# Side-chain replacements in a nanobody against a Micromonospora acetyltransferase

The target is a predicted GNAT-superfamily acetyltransferase from Micromonospora.

Target sequence: MSSEEQALVAEELIDSVERGRFELYRDGELVGWLYYTHLKPNRYALRHTEVESSHQHQGVAGAMVRRVFDEIRAREGTITAICPFVVEFLSRTTTYADLIDARHPGYSDRAAAESAQAKTGG

Starting nanobody, numbered sequentially along the chain: DVQLVESGGGVVQPGGSLRLSCVASGYSISDFVMGWYRQAPGKEREKVAHIPDEEHAFYADSAKGRFTISRDESKNTVYLQMNSLRPEDTAAYYCRAQNFDTLEKYWGQGTLVTVSS

Computed backbone of the complex, before any changes:
């Protein structure tokens, strides 16, 4: 059985425009979410990733980010990488490099992204 | 604190219909993923449907084509329209609310649905 068949049984991604975030559901449970700002002409600044505490260490963030990238690609959009997890994810692969906005790429260094997040939390 | 009150359960013949309602108090349902779950005797509780907002409804395979979940934020109520009922739909049906921010889950008391001739 392929991993795609397993994912189809359990997993749904929703774009919650009103909350400004993508939301990942597994078996009816909200398990992760990724906050964004949608900027013209069609750029998604990916700001913050959260995973429900009991689902941590189960690959939720990675699965969600891949689905979000696939969705943004389908919308013919681009990404500004702000969230430290997204920055780290992009550092590990070239599969989604074409989505990174040429004018507003965001961070390429996870430590810089983490430092920026700490300042906005204060 | 969120309180959920279900209604609309009862006894119905196979092929019949029931409409379940769940009225929320304490908080607006706009803050929650609302859903319906059921538990038959001797079985584990299972998802029937969930509805993050008025535009996105999701169903378990056993419910697709027969059940419709909906929400009305102005009445702070979520509904489950159950059509073409079968004996295997016999269960206690529970409304559930999951907060979008805290992820806390709140359950109603349940309403019993019995499908028998």
């Amino acid at each position: 059985m392929s991993s795609e068949e397993q994912a189809l049984v359990a997993e749904e991604l929703i774009d919650s425009v009103e909350r400004g975030r993508f939301e990942l559901y597994r078996d009816g449970e909200l398990v992760g979410w990724l906050y964004y700002t949608h900027l013209k002409p069609n750029r998604y600044a990916l700001r913050h990733t959260e995973v429900e505490s009991s689902h941590q260490h189960q690959g939720v963030a990675g699965a969600m980010v891949r689905r979000v990238f696939d969705e943004i690609r389908a919308r013919e959009g681009t990404i500004t990488a702000i969230c430290p997890f997204v920055v780290e994810f992009l550092s590990r692969t070239t599969t989604y490099a074409d989505l990174i906005d040429a004018r507003h790429p965001g961070y390429s260094d996870r430590a810089a992204a983490e430092s920026a997040q700490a300042k906005t939390g204060g | 604190d969120v309180q959920l009150v279900e209604s609309g359960g009862g006894v119905v013949q196979p092929g019949g219909s029931l409409r379940l309602s769940c009225v929320a108090s304490g908080y607006s349902i706009s803050d929650f993923v609302m859903g319906w779950y059921r538990q038959a005797p001797g079985k584990e509780r299972e998802k029937v449907a969930h509805i993050p907002d008025e535009e996105h409804a999701f169903y378990a395979d056993s419910a697709k084509g027969r059940f419709t979940i909906s929400r009305d934020e102005s009445k702070n109520t979520v509904y489950l329209q159950m059509n073409s009922l079968r004996p295997e739909d016999t269960a206690a049906y529970y409304c559930r609310a999951q907060n979008f921010d805290t992820l806390e889950k709140y359950w109603g008391q349940g309403t019993l649905v019995t499908v028998s001739s």

All structures and binding changes here are computed, not measured.

## p.Asp31Tyr/p.Leu103Gly/p.Glu104Lys

Q: In the model, do these replacements tighten or loosen the complex?

A: They loosen it, and no reliable pose emerges. In the parent, here the starting design, Leu103 of CDR3 rests against target Leu30, Trp33 and Glu52, while binder Asp31 and Glu104 make no steady contact. Glycine removes that packing side chain, but the loss cannot be assigned to one replacement.

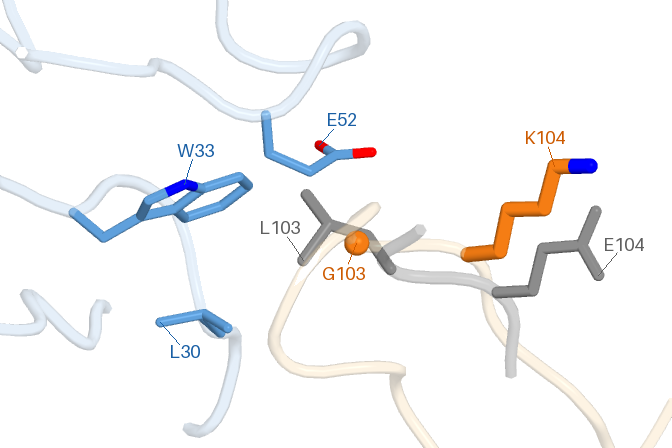
Binder p.Leu103Gly/p.Glu104Lys by target Leu30, Trp33 and Glu52, with old side chains gray, new ones orange and target residues blue. These views use one predicted model apiece and draw its polar contacts as dashes; a bond that most other predictions lack is treated as absent in the text.

## p.Val33Asp/p.Phe58Tyr/p.Phe100Trp

Q: Could this design grip the target more tightly?

A: No, the predicted hold is looser and the placement uncertain. The parent's Val33 (CDR1) packs against target Tyr25, and its Phe58 (CDR2) against target Glu12 and Ile14. Its Phe100 (CDR3) lies against target Arg19 and Glu23, with a backbone hydrogen bond to Arg21. Added charge or bulk may disturb these fits.

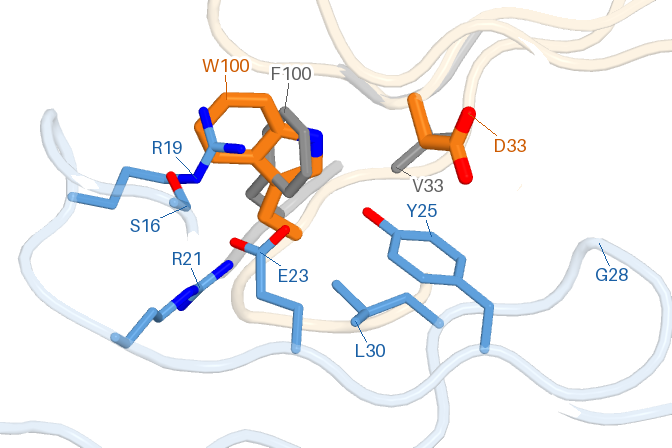
Binder p.Val33Asp/p.Phe100Trp overlaid on the parent's pose, near target Arg19, Arg21, Glu23 and Tyr25.

## p.Val33Ile/p.Phe100Leu

Q: Can this variant out-bind the parent?

A: No, it is predicted to fall short, without a trustworthy pose. Both replacements stay hydrophobic, so shape may matter beside target Tyr25 or Arg19: isoleucine is larger than valine, and leucine lacks phenylalanine's flat ring.

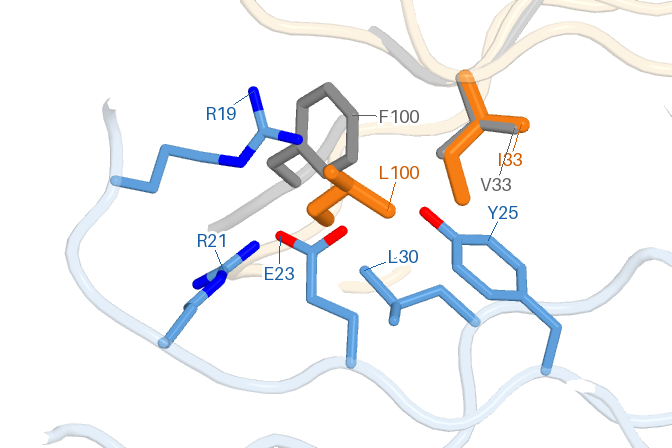
Binder p.Val33Ile/p.Phe100Leu on the parent's pose, near target Arg19, Glu23 and Tyr25.

## p.Pro52Ile/p.Glu104Lys

Q: Does this pair tighten or loosen the modelled complex?

A: It loosens it, leaving the docking unresolved. The parent's Pro52, in CDR2, sits against target Ile14 and Tyr25. Isoleucine is chemically reasonable there, and binder Glu104 has no steady partner to lose, so the contacts do not explain the result.

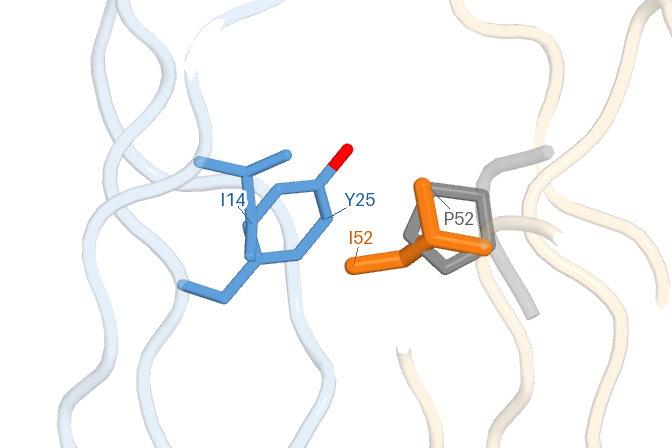
Binder p.Pro52Ile beside target Ile14 and Tyr25.

## p.Ser30Asp/p.Phe58Tyr

Q: Could these replacements give a firmer hold?

A: No, the computed hold is weaker, with no dependable pose. Binder Ser30 only grazes target Arg19, which an aspartate might attract. Tyrosine at binder position 58 adds a hydroxyl near target Glu12 and Ile14. It appears in both this losing design and an earlier one, making it a suspect.

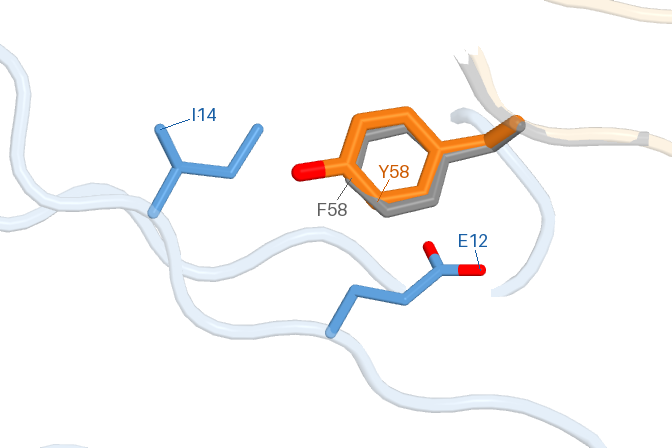
Binder p.Phe58Tyr laid onto the parent's pose, beside target Glu12 and Ile14.

## p.Pro52Thr/p.Phe100Gly/p.Leu103Phe

Q: Can this design bind better than the parent?

A: No, predicted binding drops, and the model cannot place it confidently. Threonine brings a polar group toward target Ile14 and Tyr25, glycine removes the ring against target Arg19, and phenylalanine adds bulk by target Trp33. Any of these could contribute.

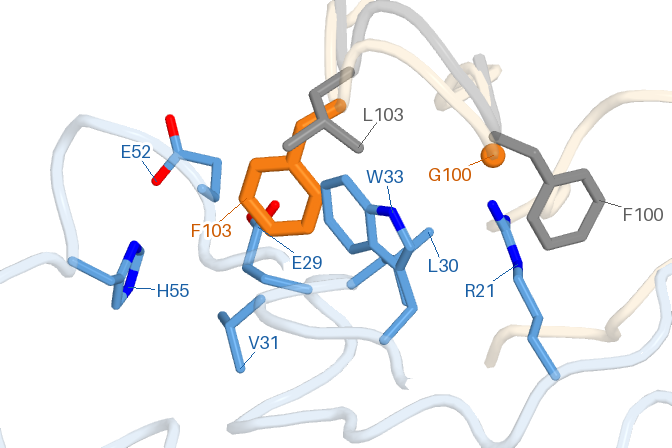
Binder p.Phe100Gly/p.Leu103Phe on the parent's pose, near target Arg21, Leu30, Trp33 and Glu52.

## p.His56Tyr/p.Phe58Ile/p.Phe100Asp

Q: Is the computed complex tighter or looser with these replacements?

A: Looser, and its geometry is uncertain. The parent's His56 and Phe58 both contact target Ile14, and both change shape. Aspartate at binder position 100 could pair with target Arg19, but it gives up ring packing and may repel target Glu23.

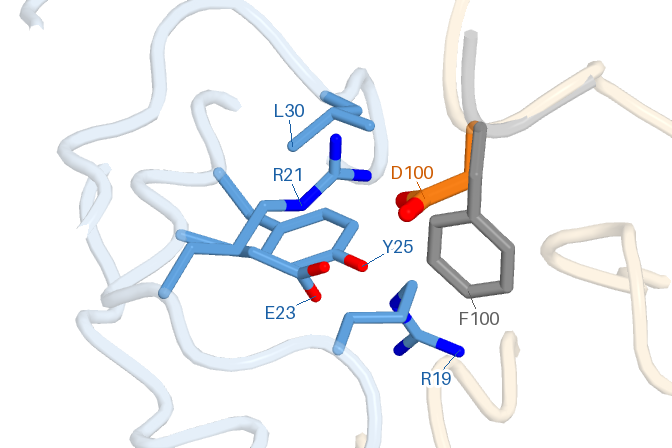
Binder p.Phe100Asp overlaid on the parent's pose, near target Arg19, Arg21 and Glu23.

## p.His50Thr/p.Asp101Trp

Q: Could this pair give the binder a tighter hold?

A: Yes, the predicted hold is tighter, and this design becomes the parent. In CDR2, His50 simply packed against target Gly28, whereas Thr50 hydrogen-bonds to its backbone. In CDR3, Asp101 hardly reached target Arg21, whereas Trp101 packs against Arg19 and Arg21. Aromatic faces suit arginine's flat, charged end, so either replacement could help.

Elsewhere, binder Tyr37 and Lys47 gain contact with target Glu29, and binder Phe58 with target Tyr25. Binder Arg96 and Gln98 lose hydrogen bonds to the target backbone, and binder Leu103 leaves target Leu30.

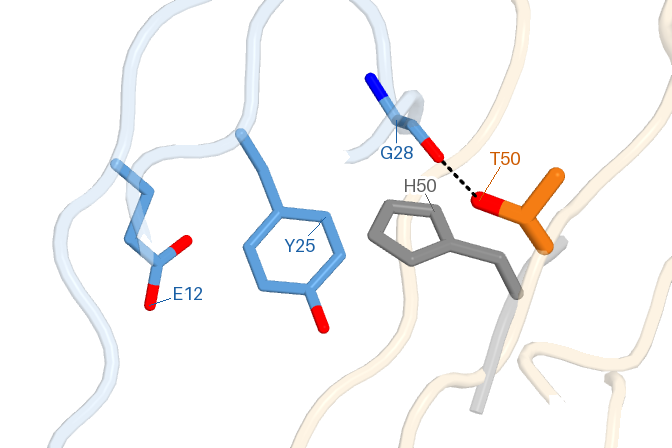
Binder p.His50Thr near target Glu12, Tyr25 and Gly28.

## p.Phe100Leu/p.Trp101Asp

Q: Can this variant outdo the new parent?

A: No, it falls short in the prediction. Binder Leu100 keeps the packing on target Arg19 and the backbone bond to Arg21. The restored Asp101 trades tryptophan's packing for salt bridges to both arginines. Binder Ser30 also gains a backbone bond to target Arg19, and binder Leu103 regains target Leu30. Losing despite these gains suggests that this patch prefers aromatic surface to charge pairing, though neither ring is tested alone.

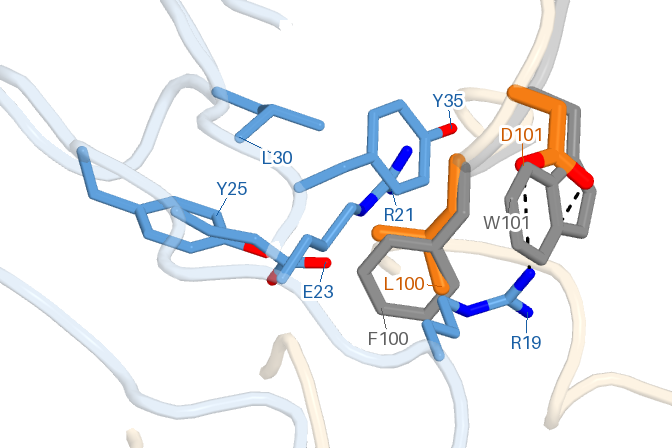
Binder p.Phe100Leu/p.Trp101Asp near target Arg19, Arg21 and Tyr35.

## p.His56Gln/p.Phe58Met

Q: In the model, does this pair tighten or loosen the complex?

A: It loosens it sharply, and no credible pose remains. The parent's His56 meets target Ile14, while its Phe58 spans target Glu12, Ile14, Tyr25 and Gly28. Flexible chains may cover this surface less well than rigid rings.

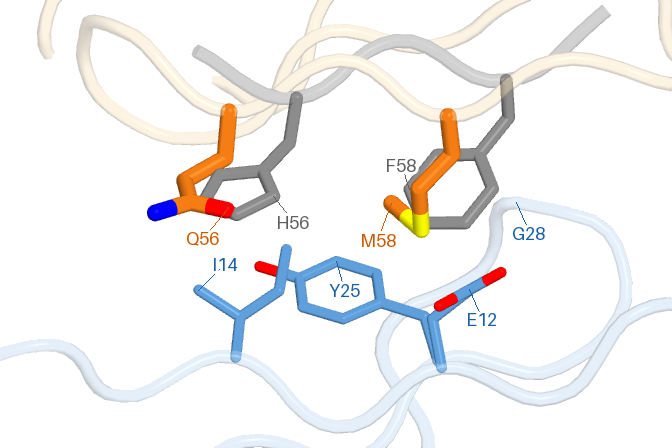
Binder p.His56Gln/p.Phe58Met near target Glu12, Ile14, Tyr25 and Gly28.

## p.Asp53Tyr/p.Phe100Tyr

Q: Could these tyrosines strengthen the hold?

A: No, the modelled hold is much looser and the pose doubtful. Binder Asp53 only brushes target Ile14, and a large ring may not fit there. Alternatively, the added hydroxyl at binder position 100 may be unwelcome near target Arg19.

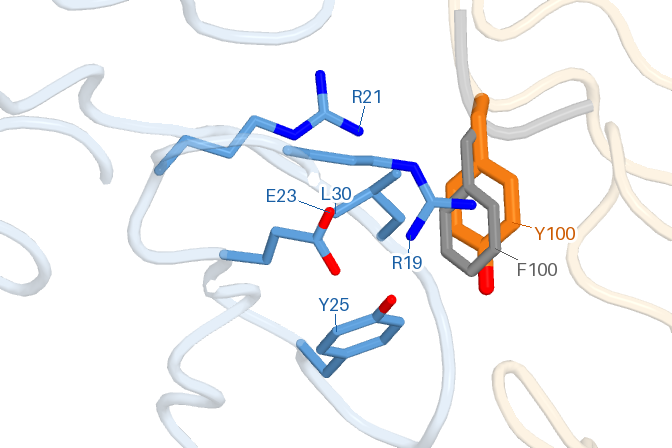
Binder p.Phe100Tyr near target Arg19, Arg21 and Glu23.

## p.Pro52Ile/p.Ala57Leu/p.Leu103Gly

Q: Can this design out-bind the parent?

A: Yes, by a wide predicted margin, and it becomes the parent. Binder Pro52 had been packing only against target Tyr25, and Ile52 reaches Ile14 as well. Binder position 57 makes no steady contact before or after, and Gly103 merely skims target Trp33 and Glu52, where leucine packed.

The pose shifts. Binder Gln98 packs against target Leu30 and recovers the bond to its backbone, while binder Phe58 gains target Asp27 and leaves Glu12. Binder Tyr37 and Lys47 lose their recently gained contacts with target Glu29. Ile52 and Gly103 each appeared in an earlier losing design, so their value probably depends on the accompanying residues.

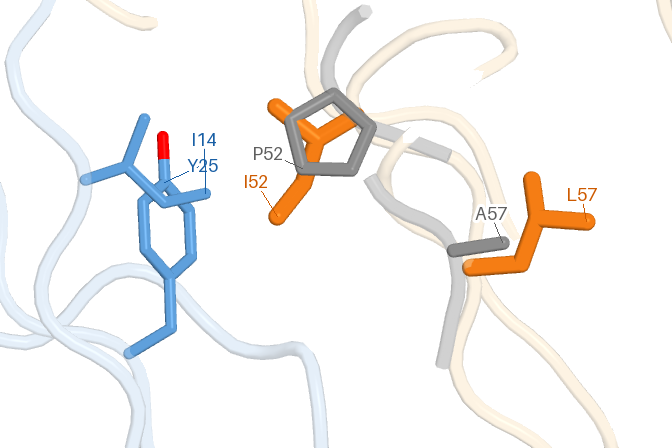
Binder p.Pro52Ile/p.Ala57Leu with target Ile14 and Tyr25.

## p.Phe58Asn/p.Lys105Asn

Q: Do these asparagines tighten or loosen the predicted complex?

A: They loosen it greatly, with no convincing placement. The parent's Phe58 lies over target Asp27 and Gly28. Its Lys105, in CDR3, forms salt bridges with target Glu29 and Glu52 and a hydrogen bond with Ser54. Short, neutral asparagine offers neither the ring nor the charge.

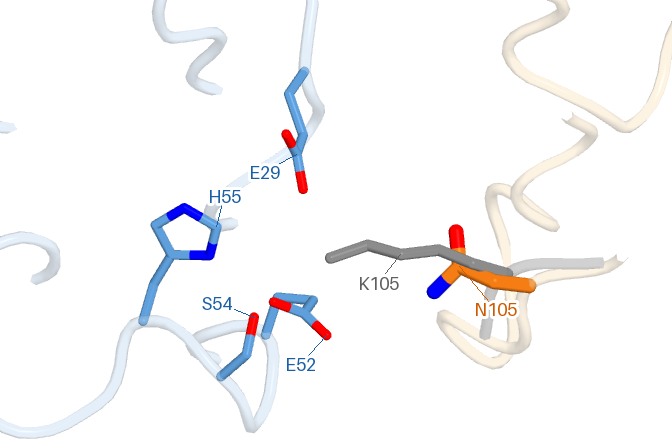
Binder p.Lys105Asn on the parent's pose, near target Glu29, Glu52 and Ser54.

## p.Thr50Ser/p.Ile52Asp/p.Phe100Arg

Q: Could this combination hold the target more firmly?

A: No, the expected hold is far weaker and the docking unreliable. Serine keeps a hydroxyl for target Gly28 but loses a methyl. Aspartate puts charge against target Ile14 and Tyr25, and arginine faces the like-charged target Arg19. Each is a plausible cost.

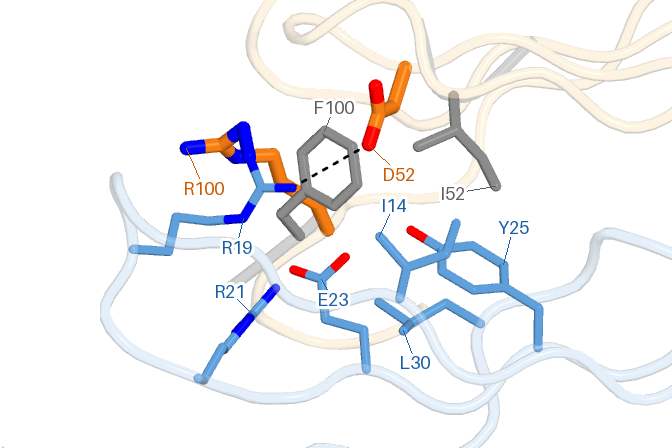
Binder p.Ile52Asp/p.Phe100Arg near target Ile14, Arg19, Arg21 and Tyr25.

## p.Ile52Phe/p.Phe100Ala

Q: Can this variant bind more strongly than the parent?

A: No, it falls far short in the model, which settles on no clear pose. Phenylalanine may crowd target Ile14 and Tyr25, while alanine removes most of the side chain that covered target Arg19.

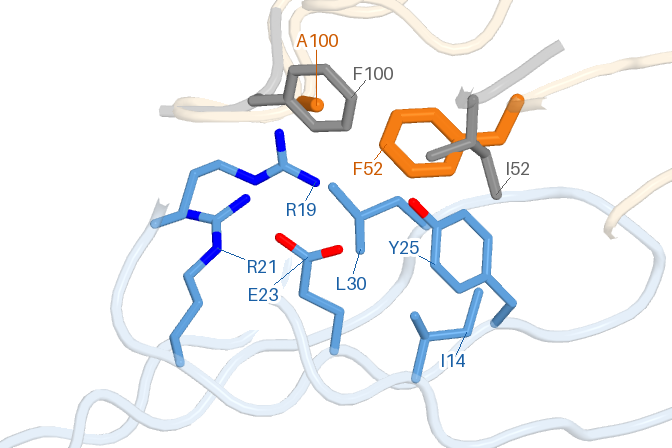
Binder p.Ile52Phe/p.Phe100Ala near target Ile14, Arg19 and Tyr25.

## p.Asn99Ala/p.Glu104Lys

Q: Does this CDR3 pair tighten or loosen the computed complex?

A: It tightens it, and the design becomes the parent. Binder position 99 only grazes target Leu30 before and after, and binder position 104 has no steady partner either way, so direct contacts do not explain the gain. Loop shape or long-range attraction to the acidic target might contribute, though Lys104 also appeared in two losing designs.

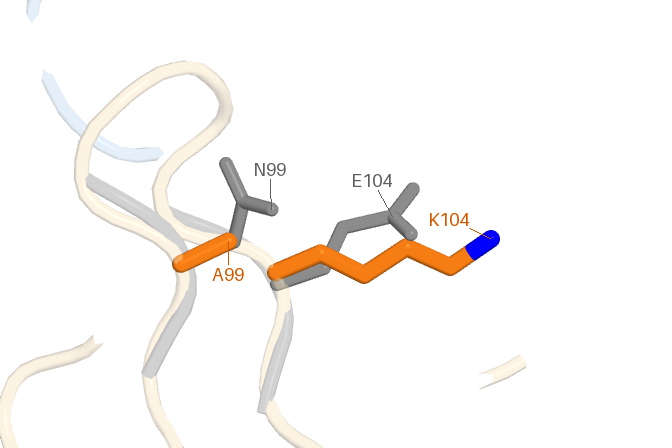
Binder p.Asn99Ala/p.Glu104Lys, with no target residue close enough to draw.

## p.Val33Thr/p.Phe58Asp/p.Thr102Tyr

Q: Could these replacements tighten the binder's grip?

A: No, the predicted grip is much looser, with the pose in doubt. The parent's Val33 lightly touches target Tyr25, Gly28 and Leu30, and its Thr102 grazes target Trp33. The likeliest cost is at binder position 58, where aspartate removes the ring and may repel target Asp27.

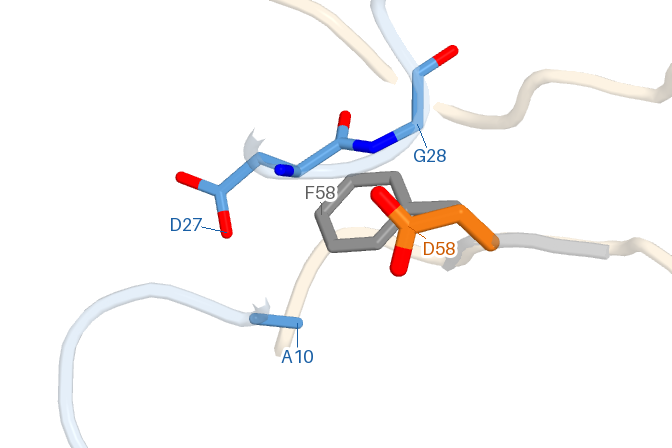
Binder p.Phe58Asp overlaid on the parent's pose, near target Asp27 and Gly28.

## What this target wants from a binder

The best design carries p.His50Thr/p.Pro52Ile/p.Ala57Leu/p.Asn99Ala/p.Asp101Trp/p.Leu103Gly/p.Glu104Lys. It has a confidently modelled interface and is predicted to bind far better than the start.

Final sequence: DVQLVESGGGVVQPGGSLRLSCVASGYSISDFVMGWYRQAPGKEREKVATIIDEEHLFYADSAKGRFTISRDESKNTVYLQMNSLRPEDTAAYYCRAQAFWTGKKYWGQGTLVTVSS

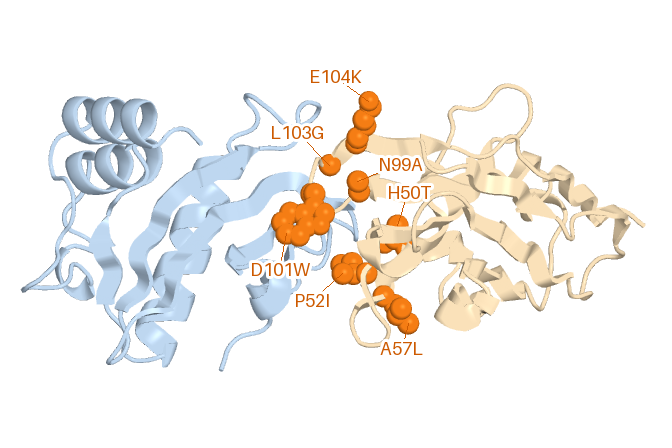
The final complex, with the target pale blue, the binder pale orange and side chains that differ from the start as orange spheres.

The predictions favor aromatic side chains around target Arg19. Binder Phe100 packs there and bonds through its backbone to target Arg21, while binder Trp101 now lies against target Arg19 and Tyr35.

In CDR2, they favor a small hydroxyl-bearing residue, Thr50, against the backbone of target Gly28, and a medium hydrophobic one, Ile52, against target Tyr25. Rings complete this patch, with binder His56 on target Ile14 and binder Phe58 over target Asp27 and Gly28.

The target's acidic side is met by positive charge. Binder Lys47 (framework), Arg96 and Lys105 form salt bridges with target Glu29, and Lys105 also reaches target Glu52 and Ser54. Nearby, the polar side chain of binder Gln98 sits against target Leu30, with a hydrogen bond to its backbone.

The predictions argue most against replacing binder Phe58 or Phe100, since every design that does so loses, even with similar side chains. They also counsel caution with binder Val33, His56 and Lys105, and with charge or a large ring at binder position 52. Because replacements always come in groups, these are patterns across designs, and no single residue's contribution is isolated.